User: The target is a Rieske domain-containing protein from Acetobacteraceae: MAGISDGRENAVRLCDVAAVRERPQRVVTQGRALVVWATQDGRVCVFDDRCPHGNARLSTGYVQYDRLVCPLHMWTFGLRGDVDAPGGRIEAANPMPRPYDAWVDGDDIWASVRPAMEKSAR

The starting design is a 67-residue minibinder: SEEEQERRYHELLRRAFRARSIEEAEEYGRELREVARGNAELEERARNFEAYLAKLKRKGHTNGFYQ

The two are predicted to dock like this:
Amino acid sequence: MAGISDGRENAVRLCDVAAVRERPQRVVTQGRALVVWATQDGRVCVFDDRCPHGNARLSTGYVQYDRLVCPLHMWTFGLRGDVDAPGGRIEAANPMPRPYDAWVDGDDIWASVRPAMEKSAR
Amino acid sequence: SEEEQERRYHELLRRAFRARSIEEAEEYGRELREVARGNAELEERARNFEAYLAKLKRKGHTNGFYQ
Repeated sequence: MAGISDGRENAVRLCDVAAVRERPQRVVTQGRALVVWATQDGRVCVFDDRCPHGNARLSTGYVQYDRLVCPLHMWTFGLRGDVDAPGGRIEAANPMPRPYDAWVDGDDIWASVRPAMEKSAR
Repeated sequence: SEEEQERRYHELLRRAFRARSIEEAEEYGRELREVARGNAELEERARNFEAYLAKLKRKGHTNGFYQ
């Protein structure tokens, strides 16, 4: 069986670059809810739209330079999903964000998004 | 009224994220605390905002959130 040859398999268009520059965007595609955001210098990133705390959508957050800031507990997340919390302690109810392979093509942001796994039907 | 309180909180938070200095951001932090009064969820958010600013100060950041 041939393996995945590069990260561009399952490419889907998510949203306009312009929209993301104004604020993080929520995109539901392939059975997944995603947050699309960009650093102030234009680097794009895509996570699952779920704060590790479990009661916020990261898409309601703000961007400060190269970090996404969740407005509930002011946890911040770098492009690689690295978390920083104001109190220093992290007790998460959900997995930490992991970036999708994402890129800009023209005015559009794209990502490699595998469809959400469907239950095996027999 | 609780819905109005959340609306006021979010509007104020948007302005806070445009602060040009830590001092301006701290002024917004105090206002957020006042707007949050009586709502435990918003009060927690306001405390976290102030803790975030304190962390930025400890790291030596002098600008607020200004572009």

How does it sit on the target?

Advisor: All structures and binding outcomes here are computational estimates, and none has been measured. On the binder's first helix, L13, R14 and F17 gather around target Y62, with F17 also reaching target V69 and M74. On its third helix, E44, R45 and N48 meet target L72 and H73, F49 and Y52 cover target M74, and K55 forms a salt bridge with target D84. The binder's tail loop runs past target Q64.

User: Call the best design so far the parent. Binder L13 and F17 share target Y62, and K55 pairs with target D84. Are L13→F, F17→D and K55→N together harmful or helpful to the complex?

Advisor: Very harmful, by prediction, and no reliable pose emerges. A carboxylate facing a hydrophobic patch and a lost salt bridge are both plausible causes.

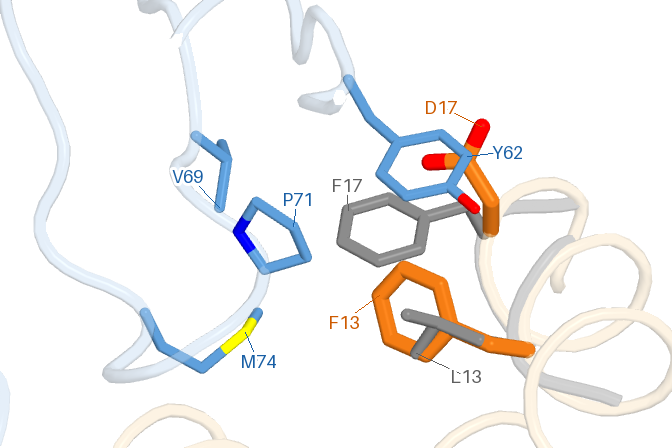
F17→D and L13→F on the parent's pose near target Y62, V69, P71 and M74, with old side chains gray, new ones orange and target residues blue. Each close-up shows one of several predicted models, with close polar atoms joined by dashes; the description keeps to bonds found in a majority of the models.

User: Binder Y52 hydrogen-bonds to target Q64 and rests on target M74 and T76, while R58 has no stable contact. Which way, if any, would Y52→N with R58→T move binding?

Advisor: Downward, in the prediction. The placement is uncertain, but asparagine is probably too short and polar to cover the target's methionine.

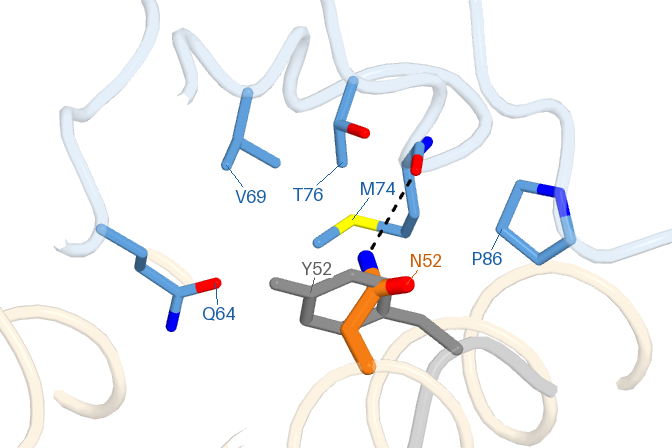
Y52→N beside target Q64, M74 and T76.

User: Binder E44 touches target H73. How should E44→Q with Y52→K, replacing the ring over target M74, rank against the parent?

Advisor: Far below it, as computed, with no dependable pose. Lysine may be putting a charge where the target favors a nonpolar neighbor.

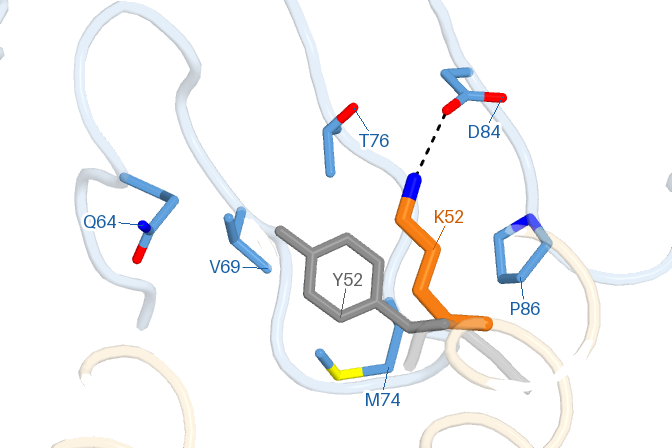
Y52→K beside target Q64, M74, T76 and D84.

User: Binder L56 grazes target Q64, which hydrogen-bonds to binder Y52 and the G64 backbone. Is the binder worse after Y52→L, L56→Y and G64→S?

Advisor: No, it is predicted to bind better, and becomes the parent. L52 sits on target M74, Y56 hydrogen-bonds to target Q64 and lies against target Y65, and S64 only brushes that tyrosine. Binder F17 also reaches target Q64. Leucine and the new tyrosine seem to divide the old tyrosine's work, though no single substitution can take the credit.

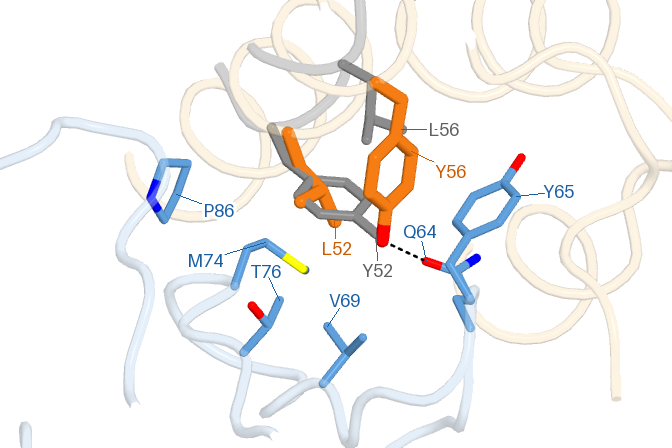
Y52→L and L56→Y beside target Q64, Y65 and M74.

User: In this parent, N48 contacts target H73 and M74, and K59 skims target D84. Is N48→V with K59→L harmful or helpful?

Advisor: Neither; the prediction is roughly neutral, so the parent stays. V48 keeps both neighbors and L59 has no lasting partner. Binder E41 gains a hydrogen bond to target H73, perhaps offsetting the contacts that E44 loses with that histidine and K55 with target A85.

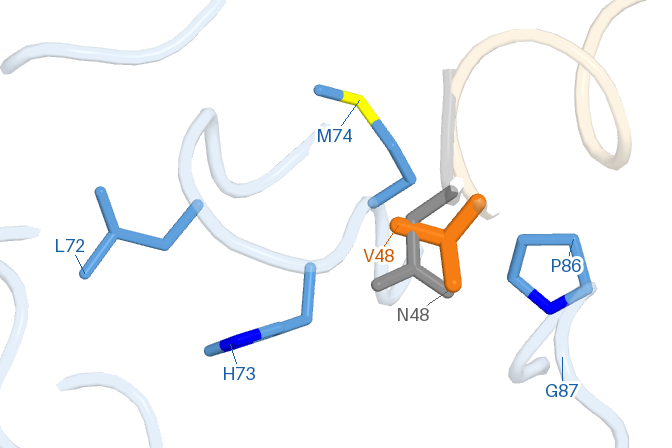
N48→V beside target H73 and M74.

User: Binder F49 and L52 both lean on target M74, while E41 has no regular partner. Where would E41→Y, F49→S and L52→P move binding?

Advisor: Sharply downward in the model, leaving no trustworthy pose. Serine removes hydrophobic bulk, and proline probably disrupts the third helix.

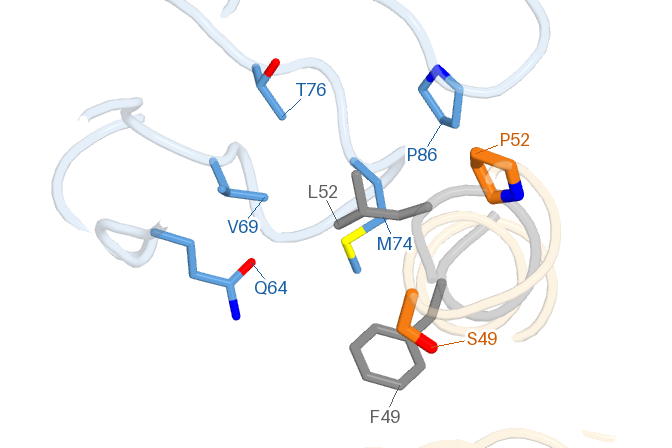
L52→P and F49→S on the parent's pose near target V69, M74 and T76.

User: Binder L13 now touches target P71 and M74, and N48 adjoins target H73 and M74. How does L13→E with N48→I rank?

Advisor: Far below the parent in predicted binding, without a clear pose. Since the similar valine is tolerated at position 48, suspicion falls more on glutamate's charge beside nonpolar side chains.

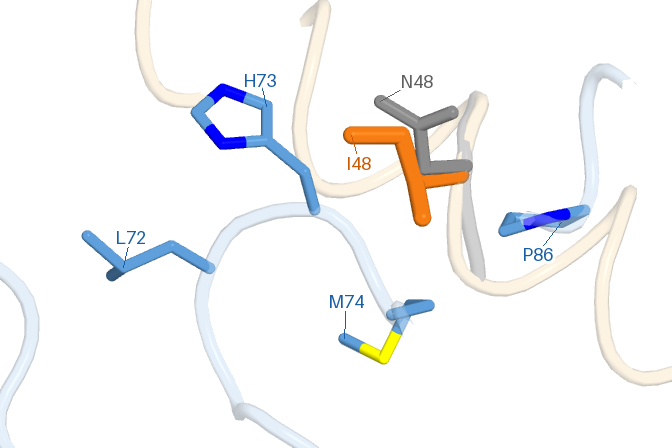
N48→I on the parent's pose near target H73 and M74.

User: Binder R45 lies against target L72, and binder Q67 against target Q40. Is binding worse after R45→V and Q67→H?

Advisor: Yes, it is expected to be much worse, and the placement is unresolved. Valine may lack the reach of arginine and suits helices less well, but this step cannot separate the two substitutions.

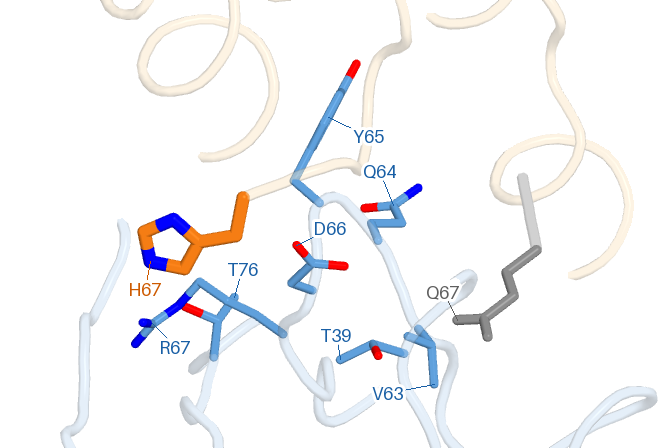
Q67→H on the parent's pose near target T39, Q64, Y65 and D66.

User: Binder R14 meets target Y62, F49 meets target M74, and Y56 meets target Q64 and Y65. Do R14→A, F49→V and Y56→M harm or help?

Advisor: They greatly harm the modelled complex, which has no reliable pose. All three side chains shrink, likely thinning the packing, and methionine cannot replace the hydrogen bond of tyrosine's hydroxyl.

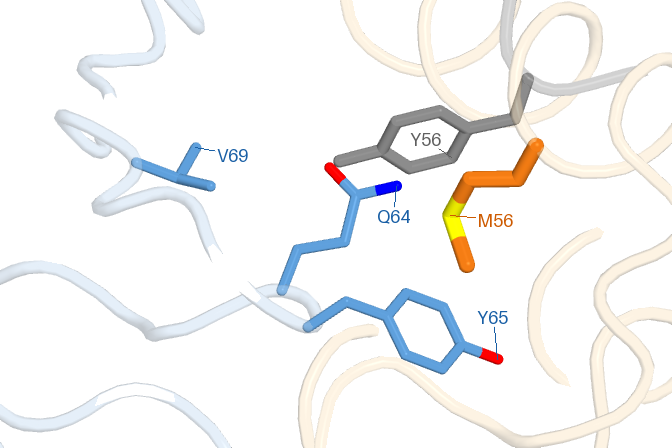
Y56→M beside target Q64, Y65 and V69.

User: Binder F17 spans target Y62, Q64, V69 and M74, while K55 engages target D84, A85 and P86. In what direction would F17→A with K55→I move binding?

Advisor: Downward, as predicted. A17 keeps only target Y62, and I55 only target P86. Binder L13 and Q67 also lose contacts. New ones, from binder L52 to target T76 and binder T62 to target Y65, apparently cannot make up for the missing ring and salt bridge.

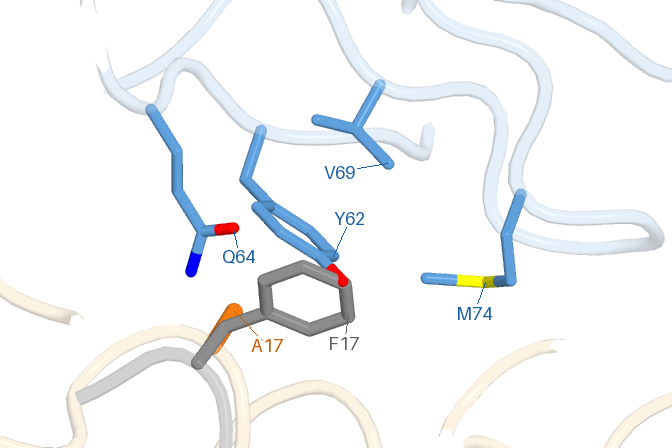
F17→A beside target Y62, Q64, V69 and M74.

User: Binder N48 borders target H73 and M74, A51 touches target P86, and L52 covers target M74. Where does a variant with N48→W, A51→T and L52→K rank?

Advisor: Far below the parent, by computation, with no convincing pose. Tryptophan may crowd the target's loop, and lysine again brings charge to a hydrophobic spot.

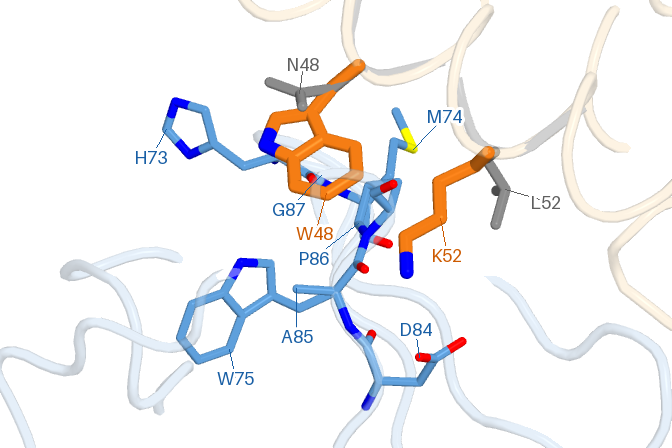
N48→W and L52→K on the parent's pose near target H73, M74 and P86.

User: Binder F17 covers the patch around target V69, Y56 bonds to target Q64, and S64 brushes target Y65. Is the binder worse after F17→V, Y56→L and S64→G?

Advisor: Yes, far worse in the prediction, and its position is uncertain. Positions 56 and 64 revert to their starting residues, but without the original tyrosine at 52. Losing two aromatic rings probably leaves the target's strands poorly covered.

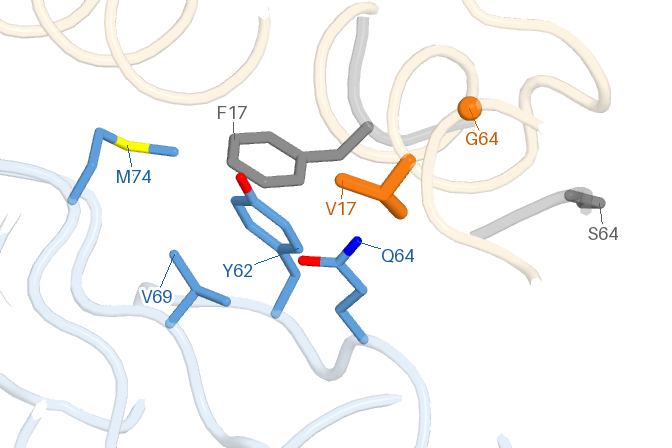
F17→V and S64→G with target Y62, Q64, V69 and M74.

User: Binder V35, on the second helix, makes no consistent target contact, while N48 sits by target H73 and M74. Is V35→I with N48→S harmful or helpful?

Advisor: Helpful, by prediction, and both substitutions carry forward. S48 keeps the same neighbors, I35 stays off the interface, and binder Q67 stops packing against target Q40. These contacts do not explain the gain.

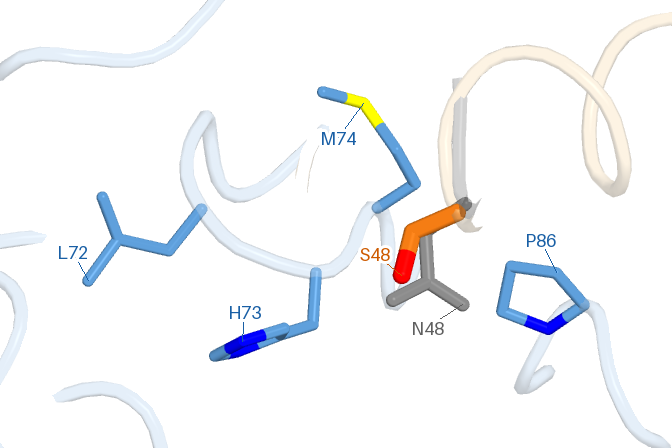
N48→S beside target L72, H73, M74 and P86.

User: Binder Y56 hydrogen-bonds to target Q64 and leans on target Y65, while H61 in the tail has no settled contact. Which way would Y56→W with H61→L move binding?

Advisor: Upward in the model, making this the parent. W56 gives up the hydrogen bond but spreads over target Q64, Y65 and V69, while binder F17 leaves target Q64. L61 nestles against target Y65 and hydrogen-bonds to it through its own backbone. Broader packing from either or both may account for the gain.

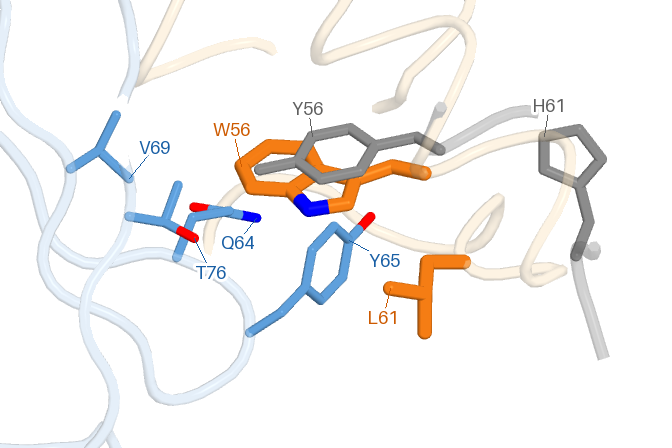
Y56→W and H61→L beside target Q64, Y65 and V69.

User: Here binder L13 touches target Y62, P71 and M74, F65 lies along target Q64 and Y65, and E41 has no fixed partner. How do L13→M, E41→L and F65→M rank together?

Advisor: Far below the parent, as modelled. M13 loses target P71, and L41 finds no steady contact. M65 still touches target Q64, but loses its backbone hydrogen bond there and its contact with target Y65. Flexible methionines seem to fit less well, suggesting that shape matters along with hydrophobicity.

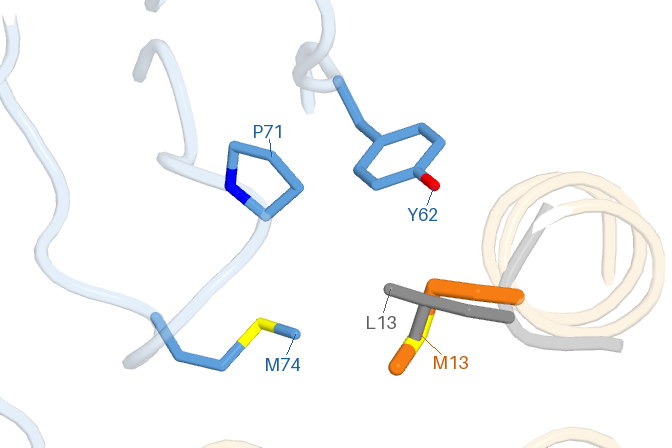
L13→M beside target Y62, P71 and M74.

User: Binder R14 rests on target Y62, and L52 on target M74 and P86. Is binding worse after R14→E and L52→S?

Advisor: Yes, predicted binding is much worse, with no credible pose. Serine likely leaves target M74 uncovered, consistent with the other polar replacements at 52, though the charge reversal may contribute.

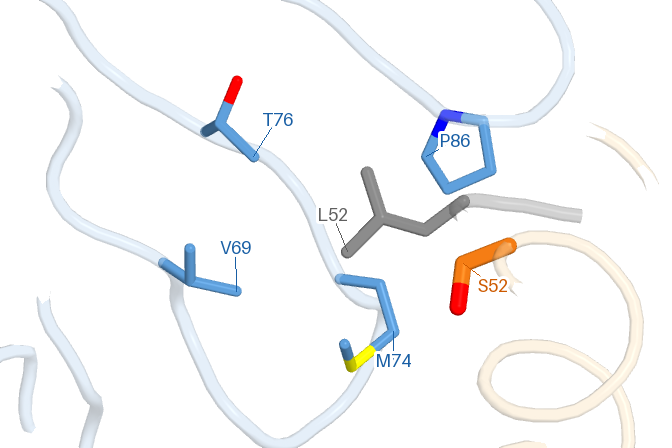
L52→S beside target V69, M74, T76 and P86.

User: Binder K55 pairs with target D84, while W56 and F65 both contact target Q64 and Y65. Are K55→F, W56→F and F65→L harmful or helpful?

Advisor: Strongly harmful, as computed. F55 touches target D84 but cannot form a salt bridge, and F56 reaches only target Q64. L65 shifts its backbone hydrogen bond to target Y65. Lost charge pairing and a smaller ring at 56 plausibly outweigh the contacts that binder F17 and S64 gain.

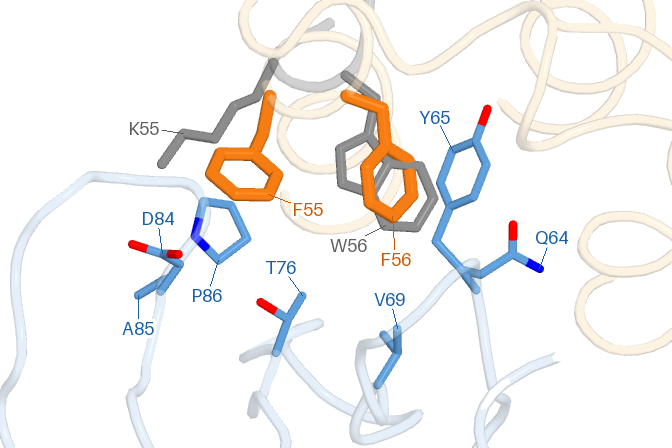
K55→F and W56→F beside target Q64, Y65, V69 and D84.

User: Binder F17 sits on target Y62, V69 and M74, while Y66 only grazes target Q40 and Q64. Where would F17→N with Y66→L move binding?

Advisor: Steeply downward, by prediction, with the pose unresolved. Losing the hydrophobic ring at 17 is the likelier cause, since every variant lacking it fares poorly, although none changes it alone.

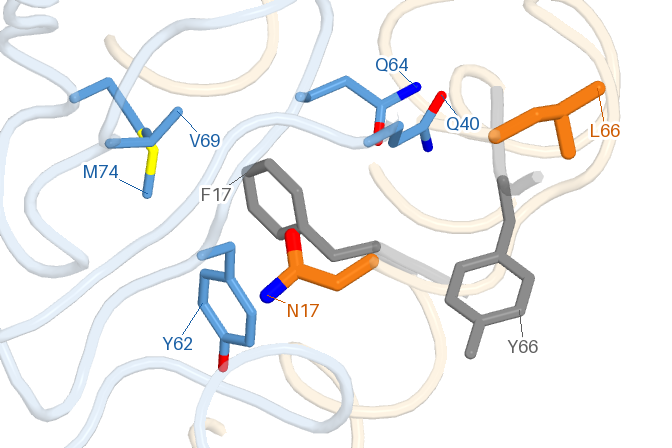
F17→N and Y66→L on the parent's pose near target Q40, Y62, Q64, V69 and M74.

User: Binder R14 touches target Y62, K55 holds target D84, A85 and P86, and L61 meets target Y65. How should R14→K, K55→G and L61→P rank?

Advisor: Far below the parent in the prediction. K14 retains target Y62, but G55 and P61 keep no stable contacts, and binder F65 slips off target Y65. The likely reasons are that glycine has no side chain to pair with aspartate, and that proline constrains the loop and lacks a backbone NH.

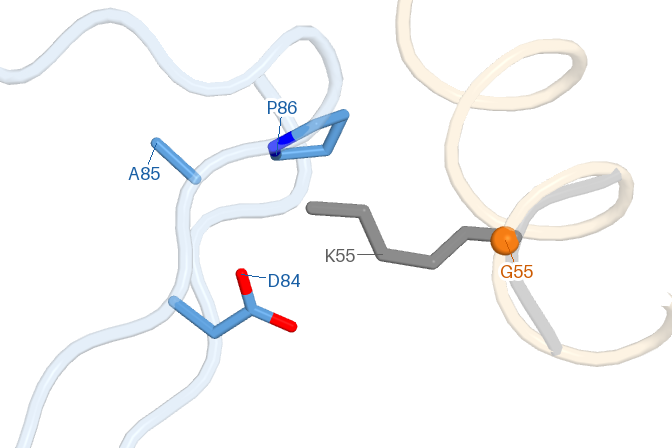
K55→G beside target D84, A85 and P86.

User: Which design ranks best overall?

Advisor: The one carrying V35→I, N48→S, Y52→L, L56→W, H61→L and G64→S, which is predicted to bind far better than the start and has a confidently modelled interface: SEEEQERRYHELLRRAFRARSIEEAEEYGRELREIARGNAELEERARSFEALLAKWKRKGLTNSFYQ

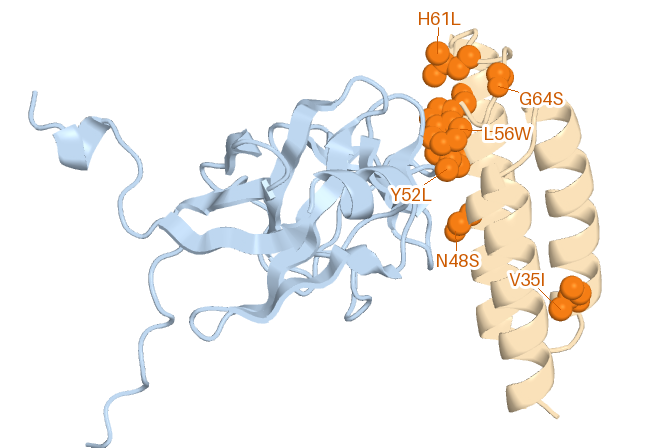
The final complex, with the target pale blue, the binder pale orange and side chains that differ from the start as orange spheres.

User: What does this target want from a binder?

Advisor: The predictions favor hydrophobic cover for target Y62, V69 and M74, supplied by leucines at binder positions 13 and 52 and phenylalanines at 17 and 49. They favor a large aromatic at 56, joined by L61 and F65, around target Q64 and Y65, where the tail adds backbone hydrogen bonds. At the edges, they favor K55 against target D84 and A85, arginines at 14 and 45 against target Y62 and L72, and a compact residue at 48 beside target H73.

They disfavor charged or small polar residues in the hydrophobic patch, smaller replacements for the interface rings, loss of the lysine at 55, and proline in the contacting helix or tail. Because every step combines substitutions, these preferences are inferences, firmest where several variants agree, as at binder positions 17, 52, 55 and 56.